A tyrosine near the end of a helix stands out in this site, among leucines, a methionine and several charged side chains. It belongs to the target, a STAS domain-containing protein from Azospira.

Target sequence: MEMKTHSADGVMHLALQGEFTIYDAGIKDELLALCAGPRVEIDLSQVNEIDSVGVQLLLLVLRQAQMQQRSLRLVALHPAVNTMFELYDLHQTFGLDNNGELPS

Starting design, a 66-residue minibinder: MDPYLEKLVESYIEALKDPEKAKRLKEEAEKNPIEHERYKMLVEAVATGDPEKLKKAREALLSGVN

Modelled complex:
Amino acid sequence: MEMKTHSADGVMHLALQGEFTIYDAGIKDELLALCAGPRVEIDLSQVNEIDSVGVQLLLLVLRQAQMQQRSLRLVALHPAVNTMFELYDLHQTFGLDNNGELPS
Amino acid sequence: MDPYLEKLVESYIEALKDPEKAKRLKEEAEKNPIEHERYKMLVEAVATGDPEKLKKAREALLSGVN
């Protein structure tokens, strides 16, 4: 799994690519550090596989943001990620509609 | 226990009660031997109603990030 970052207009943009699974559990500290800023947007459109560990890591990032009263947004979900979010009933938890999109 | 992780466990259990979601969950779990074992443990715990098996299955599901 690859992580690409850039900052624009005070927003950290993090793009994940590949498979986000138990084999990526070792990236936890790096992921949390990259997402520690006041405004973070995560693009999951290139994540073609996710398991319960990937979901748990996303929940840890969300908890970190909420504990620090900071902004976290998931801006795009690959269909595989959206399917897992449907199975775990996570769309509302991340502020998404039932199609995995941010409400307008 | 973290409320988001407890919600994850509850959501998994509810998904197993829906035949269409249970089929999708099985298909996803079969891609990874560790997830497949967690799936089998949780299915057995739900089917038997054994509180000790449910406790072990919950711990296995959540162990990947702890």
């Amino acid at each position: 799994m690859e992580m690409k970052t850039h900052s624009a207009d005070g927003v950290m943009h993090l793009a994940l690519q590949g498979e986000f699974t138990i084999y990526d559990a070792g990236i936890k500290d790096e992921l949390l550090a990259l997402c520690a800023g006041p405004r973070v947007e995560i693009d999951l459109s290139q994540v073609n596989e996710i398991d319960s560990v990937g979901v748990q890591l996303l929940l840890l990032v969300l908890r970190q943001a909420q504990m620090q009263q900071r902004s976290l947004r998931l801006v795009a979900l690959h269909p595989a990620v959206n399917t897992m979010f449907e199975l775990y009933d996570l769309h509302q938890t991340f502020g998404l509609d039932n199609n995995g999109e941010l409400p307008s | 226990m973290d409320p988001y992780l407890e919600k994850l466990v509850e959501s998994y259990i509810e998904a197993l009660k829906d035949p269409e979601k249970a089929k999708r969950l099985k298909e996803e779990a079969e891609k990874n031997p560790i997830e497949h074992e967690r799936y089998k443990m949780l299915v057995e715990a739900v089917a038997t109603g054994d509180p000790e098996k449910l406790k072990k299955a919950r711990e296995a599901l959540l162990s990947g990030v702890n």

All structures and binding outcomes here are computed predictions, with no affinity measurements behind them. Each mutant changes one binder residue in the running best, initially the starting design, and is compared with it.

## Serine at 2

Q: What does D2S do in the binder's opening loop?

A: It is predicted to impair binding. D2 forms a salt bridge with target R63, and the mutant has no reliable pose. Losing the negative charge may matter, since short, neutral serine cannot make that pairing.

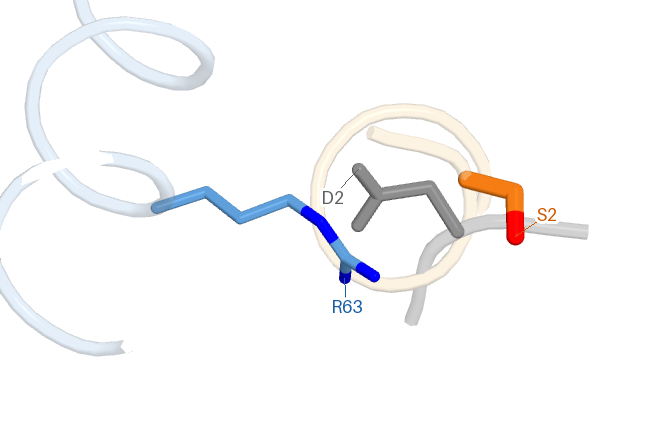
D2S beside target R63, with the old side chain gray, the new one orange and target residues blue. The close-ups each come from a single predicted structure, whose polar contacts are dashed; a bond that most other predictions lack is treated as absent in the text.

## Histidine at 12

Q: How does Y12H fare in helix 1?

A: Predicted binding is about unchanged. Histidine rests against target Y88 as tyrosine does, suggesting that a smaller aromatic ring can serve. Binder L5 and K7 pick up contacts with target L60 and L90, to no clear benefit, and Y12 stays.

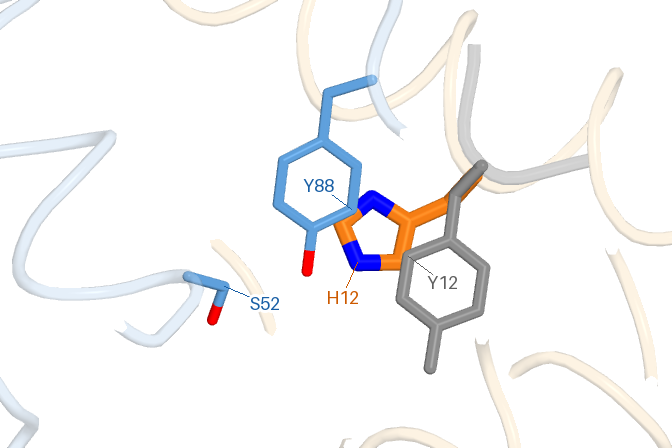
Y12H with target S52 and Y88.

## Tyrosine at 32

Q: What follows from N32Y, in the loop between helices 2 and 3?

A: The mutant is predicted to bind more weakly. N32 hydrogen-bonds to target D51, whereas tyrosine leaves the binder's placement uncertain. A bulky ring may be unable to stand in for the compact amide.

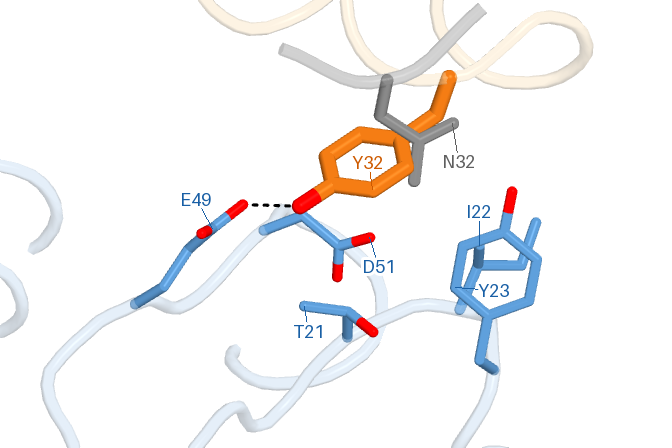
N32Y near target I22, Y23 and D51.

## Alanine at 64

Q: Does G64A, near the binder's C-terminus, change anything?

A: It brings a predicted gain. Glycine only grazes target A25 and V53, while alanine packs against I22 and V53, and binder L5 also reaches target L60. The added methyl group probably covers exposed hydrophobic surface. G64A enters the running best.

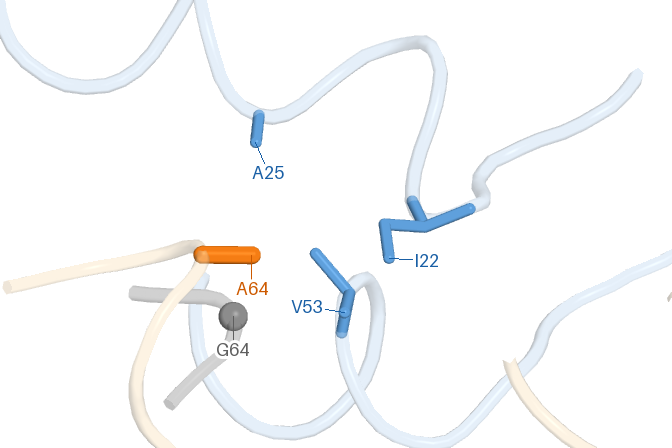
G64A with target I22, A25 and V53.

## Glutamine at 35

Q: What is the effect of E35Q in helix 3?

A: This mutant is predicted to bind more tightly. E35 hydrogen-bonds to target S52 but holds its negative charge close to that of target D51. Glutamine keeps the S52 bond, adds one to D51 and lies against I22, so a likely repulsion becomes an attraction.

Elsewhere, binder N32 gains a hydrogen bond to target Y23. The D2 salt bridge disappears, so that pairing seems dispensable here. E35Q is carried forward alongside G64A.

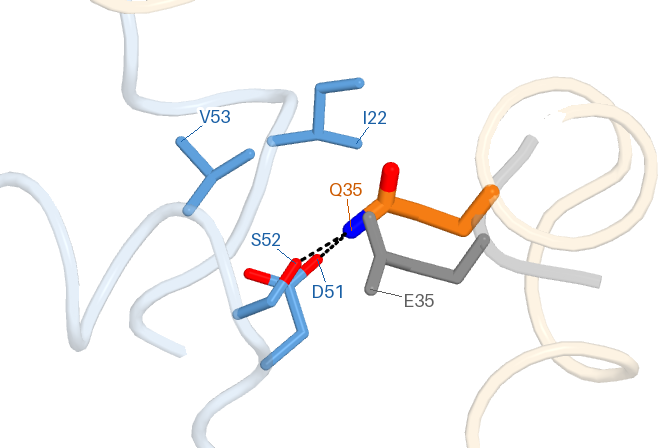
E35Q with target I22, D51 and S52.

## Alanine at 8

Q: What happens with L8A in helix 1?

A: The result is a predicted loss. L8 nestles among target V55, Q56, L59 and Y88, which alanine can at most brush. Binder Y4 and L5 also lose contacts, and new ones from D2 and K7 do not compensate. This hollow seems to need a larger hydrophobic side chain.

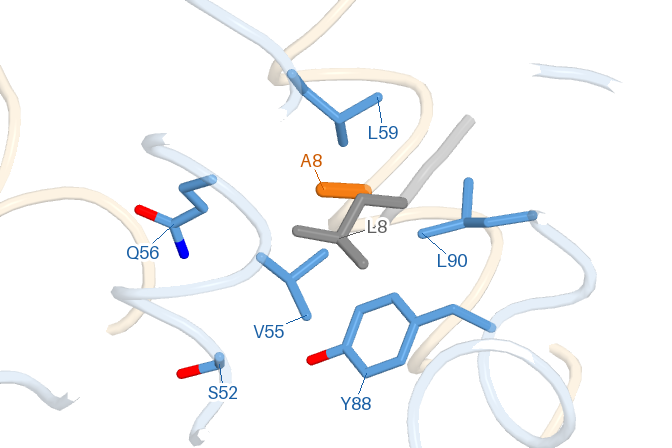
L8A among target V55, Q56, L59 and Y88.

## Phenylalanine at 64

Q: How does the running best respond to A64F?

A: It is predicted to bind far more weakly. Phenylalanine keeps alanine's contacts with target I22 and V53 and adds A25, but binder V65 loses a backbone hydrogen bond to target K28. The ring may displace the tail in these surroundings, although the contacts alone hardly explain so large a drop. A64 stays.

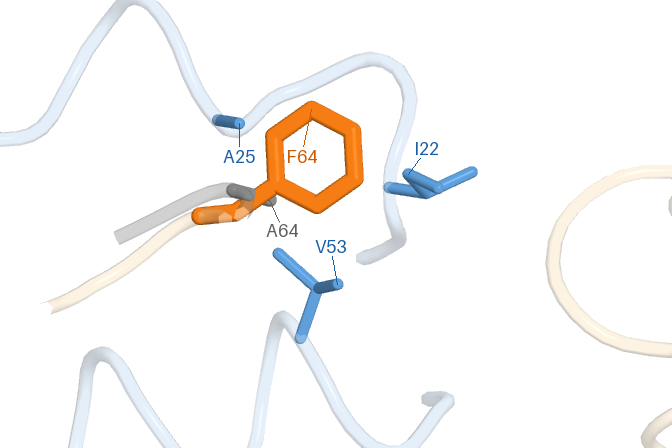
A64F with target I22, A25 and V53.

## Threonine at 35

Q: What comes of Q35T in helix 3?

A: A large loss is predicted. Q35 hydrogen-bonds to target D51 and S52, and with threonine no dependable pose emerges. Threonine is polar too, but probably lacks the reach that glutamine and glutamate share.

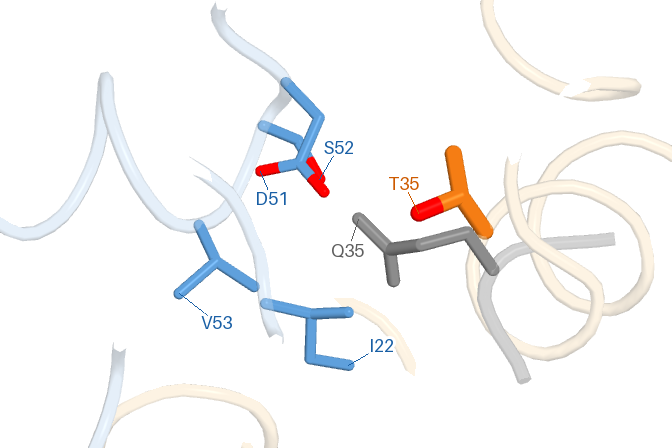
Q35T near target I22, D51 and S52.

## Proline at 28

Q: How does E28P play out in helix 2?

A: It is predicted to impair binding. E28 lies against target M84, close to the like-charged E49. Proline holds no lasting contact with the target, and the binder sits differently. Lacking a backbone NH, proline may also disturb the helix.

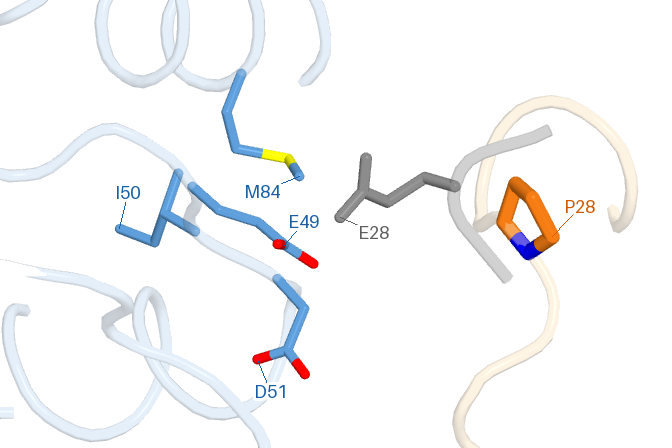
E28P near target E49 and M84.

## Tyrosine at 21

Q: What does K21Y do in helix 2?

A: The mutant is predicted to bind much more weakly. K21 packs against target L87, presumably through its flexible carbon chain. The tyrosine version cannot be placed with confidence, perhaps because a rigid ring fits that space poorly.

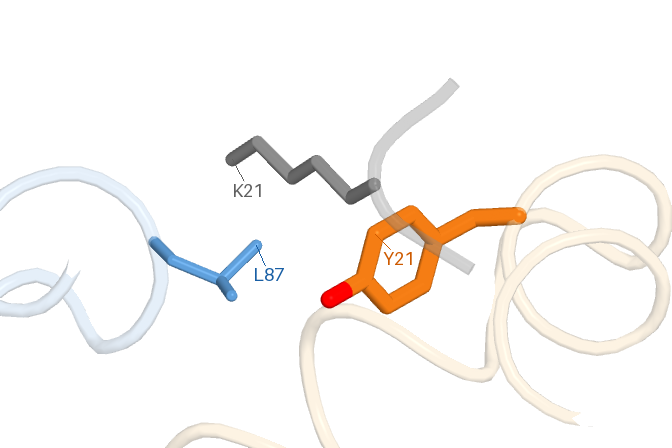
K21Y, laid onto the earlier design's pose, beside target L87.

## Glutamate at 62

Q: What is the outcome of L62E in helix 4?

A: It gives a large predicted loss. Binder L62 leans on target Q56, and glutamate leaves the pose unresolved. A charge may be a poor replacement for leucine's nonpolar packing.

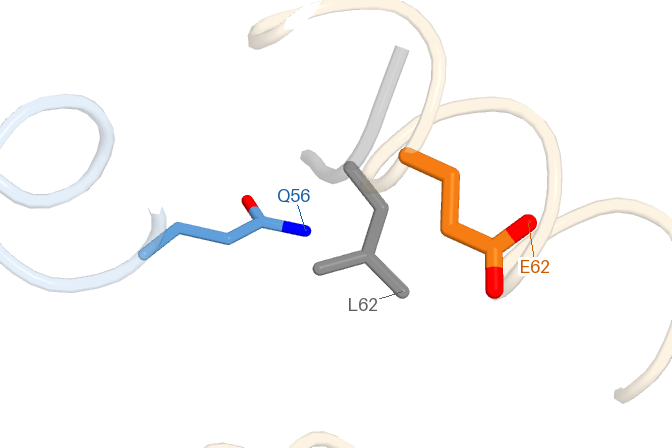
L62E beside target Q56.

## Valine at 15

Q: Does A15V make a difference in helix 1?

A: It is predicted to impair binding severely. A15 makes only glancing contact with target L87, and valine yields no trustworthy pose. That light contact explains little, but a branched side chain may crowd the interface or the binder's own helices.

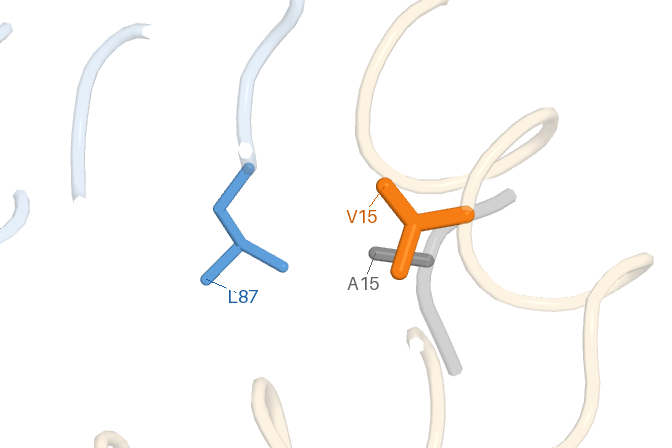
A15V beside target L87.

## Lysine at 28

Q: How does E28K fare in helix 2?

A: Much weaker binding is predicted. Lysine might be expected to attract target E49, yet the mutant has no reliable pose. With both proline and lysine losing, glutamate's packing on target M84, or its role within the binder, may outweigh the nearby like charge.

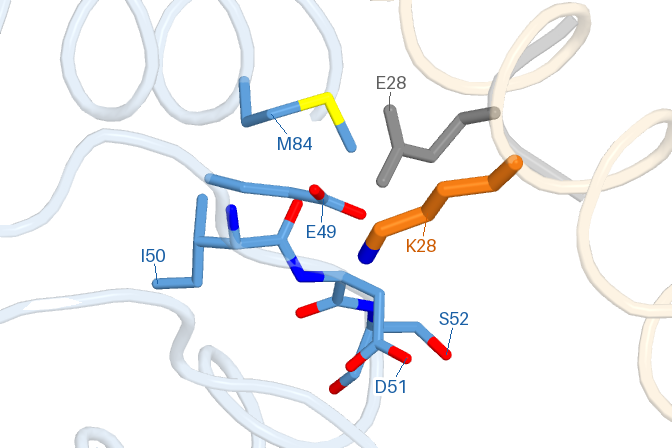
E28K, laid onto the earlier design's pose, near target E49 and M84.

## Phenylalanine at 62

Q: What follows from L62F in helix 4?

A: The predicted loss is large. Leucine's packing against target Q56 dwindles to a graze with phenylalanine, though the D2 salt bridge returns. Taken with L62E, this suggests that leucine's shape matters as well as its nonpolar character.

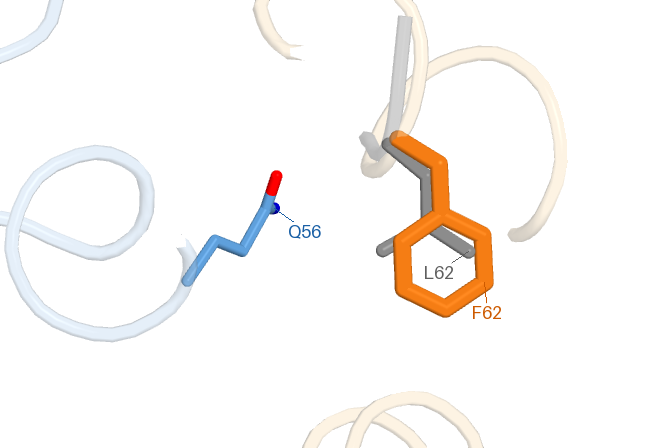
L62F beside target Q56.

## Lysine at 4

Q: What happens with Y4K in helix 1?

A: This mutant is predicted to bind far more weakly. Y4 spreads across target L59, L62, R63, Q66 and T93. Lysine retains a hydrogen bond to Q66 but packs only against target L62. The broad ring, more than the hydrogen bond, therefore appears to be what counts.

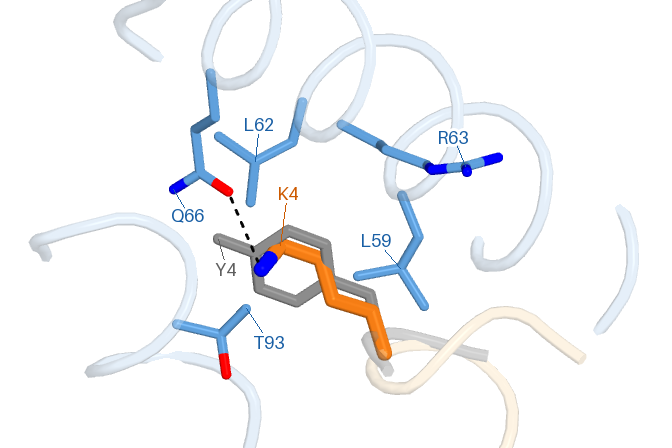
Y4K among target L59, L62, R63, Q66 and T93.

## Leucine at 12

Q: What is the effect of Y12L in helix 1?

A: It is predicted to impair binding greatly. Leucine still meets target Y88, but along the helix binder P3, Y4 and L8 lose contact with target R63, T93 and L59, respectively. Since histidine is tolerated in the starting design, a flat ring here may help seat the whole helix.

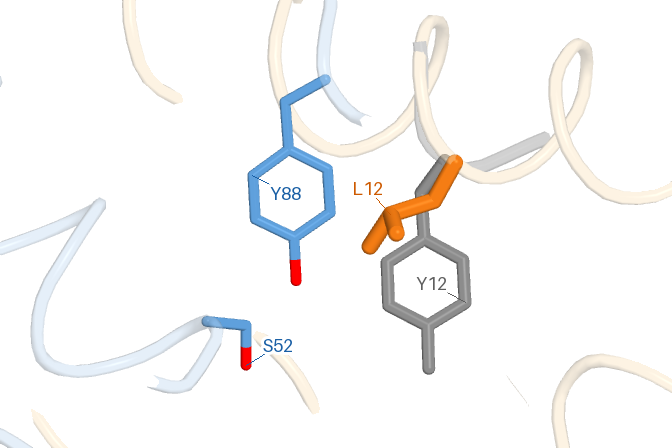
Y12L with target S52 and Y88.

## Isoleucine at 38

Q: What comes of R38I in helix 3?

A: It is predicted to improve binding. R38 hydrogen-bonds to target S52 in the starting design, but in the running best it merely skims I22 and V53. Isoleucine makes no persistent target contact, and binder Q35 loses its packing on I22.

These contacts do not explain the gain, though removing a long, charged side chain from beside a hydrophobic patch may help. R38I joins G64A and E35Q.

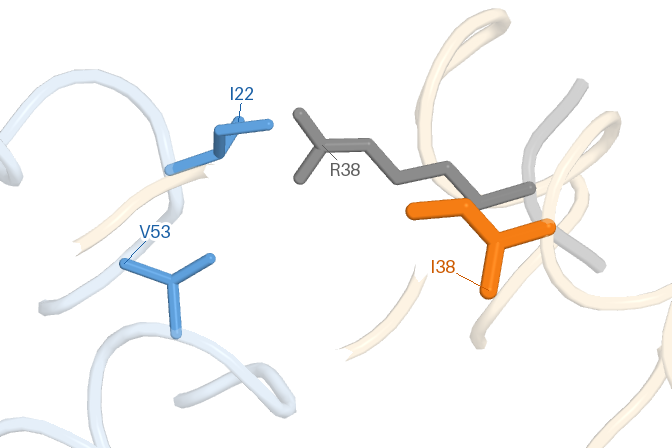
R38I near target I22 and V53.

## Phenylalanine at 64, with I38

Q: How does the running best, which now carries I38, respond to A64F?

A: Tighter binding is predicted. Like alanine, phenylalanine packs against target I22 and V53, offering them more nonpolar surface. The D2 salt bridge and binder L5's contact with target L60 return, while binder P3 and Y4 give up some packing.

The same mutation causes a large predicted loss with R38 present, and R38I is the only difference between the two backgrounds. Arginine borders the same patch, so replacing it plausibly makes room for the ring. A64F is kept.

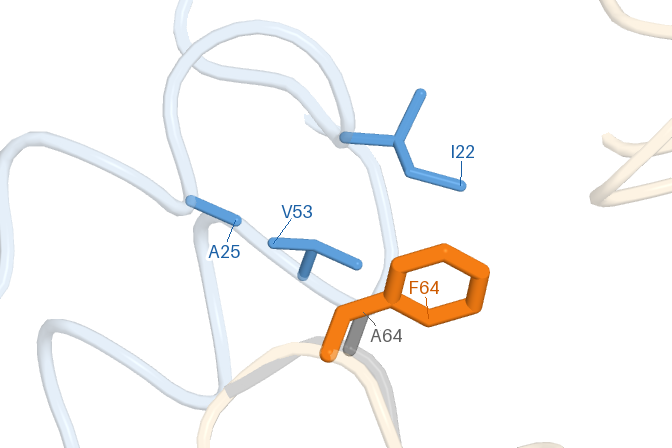
A64F with target I22, A25 and V53.

## What the target wants

The best design overall carries E35Q+R38I+G64F. It is predicted to bind far more tightly than the starting design, with a confidently modelled interface.

Its sequence: MDPYLEKLVESYIEALKDPEKAKRLKEEAEKNPIQHEIYKMLVEAVATGDPEKLKKAREALLSFVN

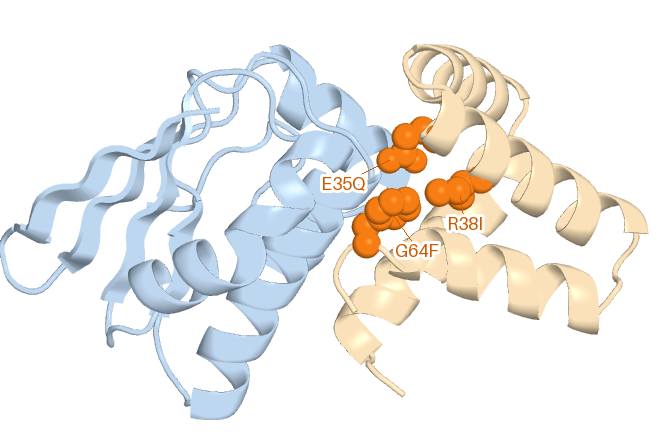
The whole final complex, with the target pale blue, the binder pale orange and side chains that differ from the start as orange spheres.

Along binder helix 1, the predictions favor a broad ring at 4 against target L62, R63 and Q66, leucine at 8 between target Q56 and Y88, and an aromatic ring at 12 beside Y88. Near target L87 and M84, they favor keeping binder A15, K21 and E28. Aspartate is preferred to serine at 2, opposite target R63, and leucine to glutamate or phenylalanine at 62, beside target Q56.

Around target Y23, D51 and S52, neutral amides do best: asparagine at binder position 32 and the longer glutamine at 35. The target's I22 and V53 patch favors nonpolar cover from position 64, with phenylalanine paying off when isoleucine replaces arginine at 38.

The predictions argue against a negative charge facing target D51, a short side chain at binder position 8 or 35, added bulk at 15, 21 or 32, proline or lysine at 28, and pairing F64 with R38.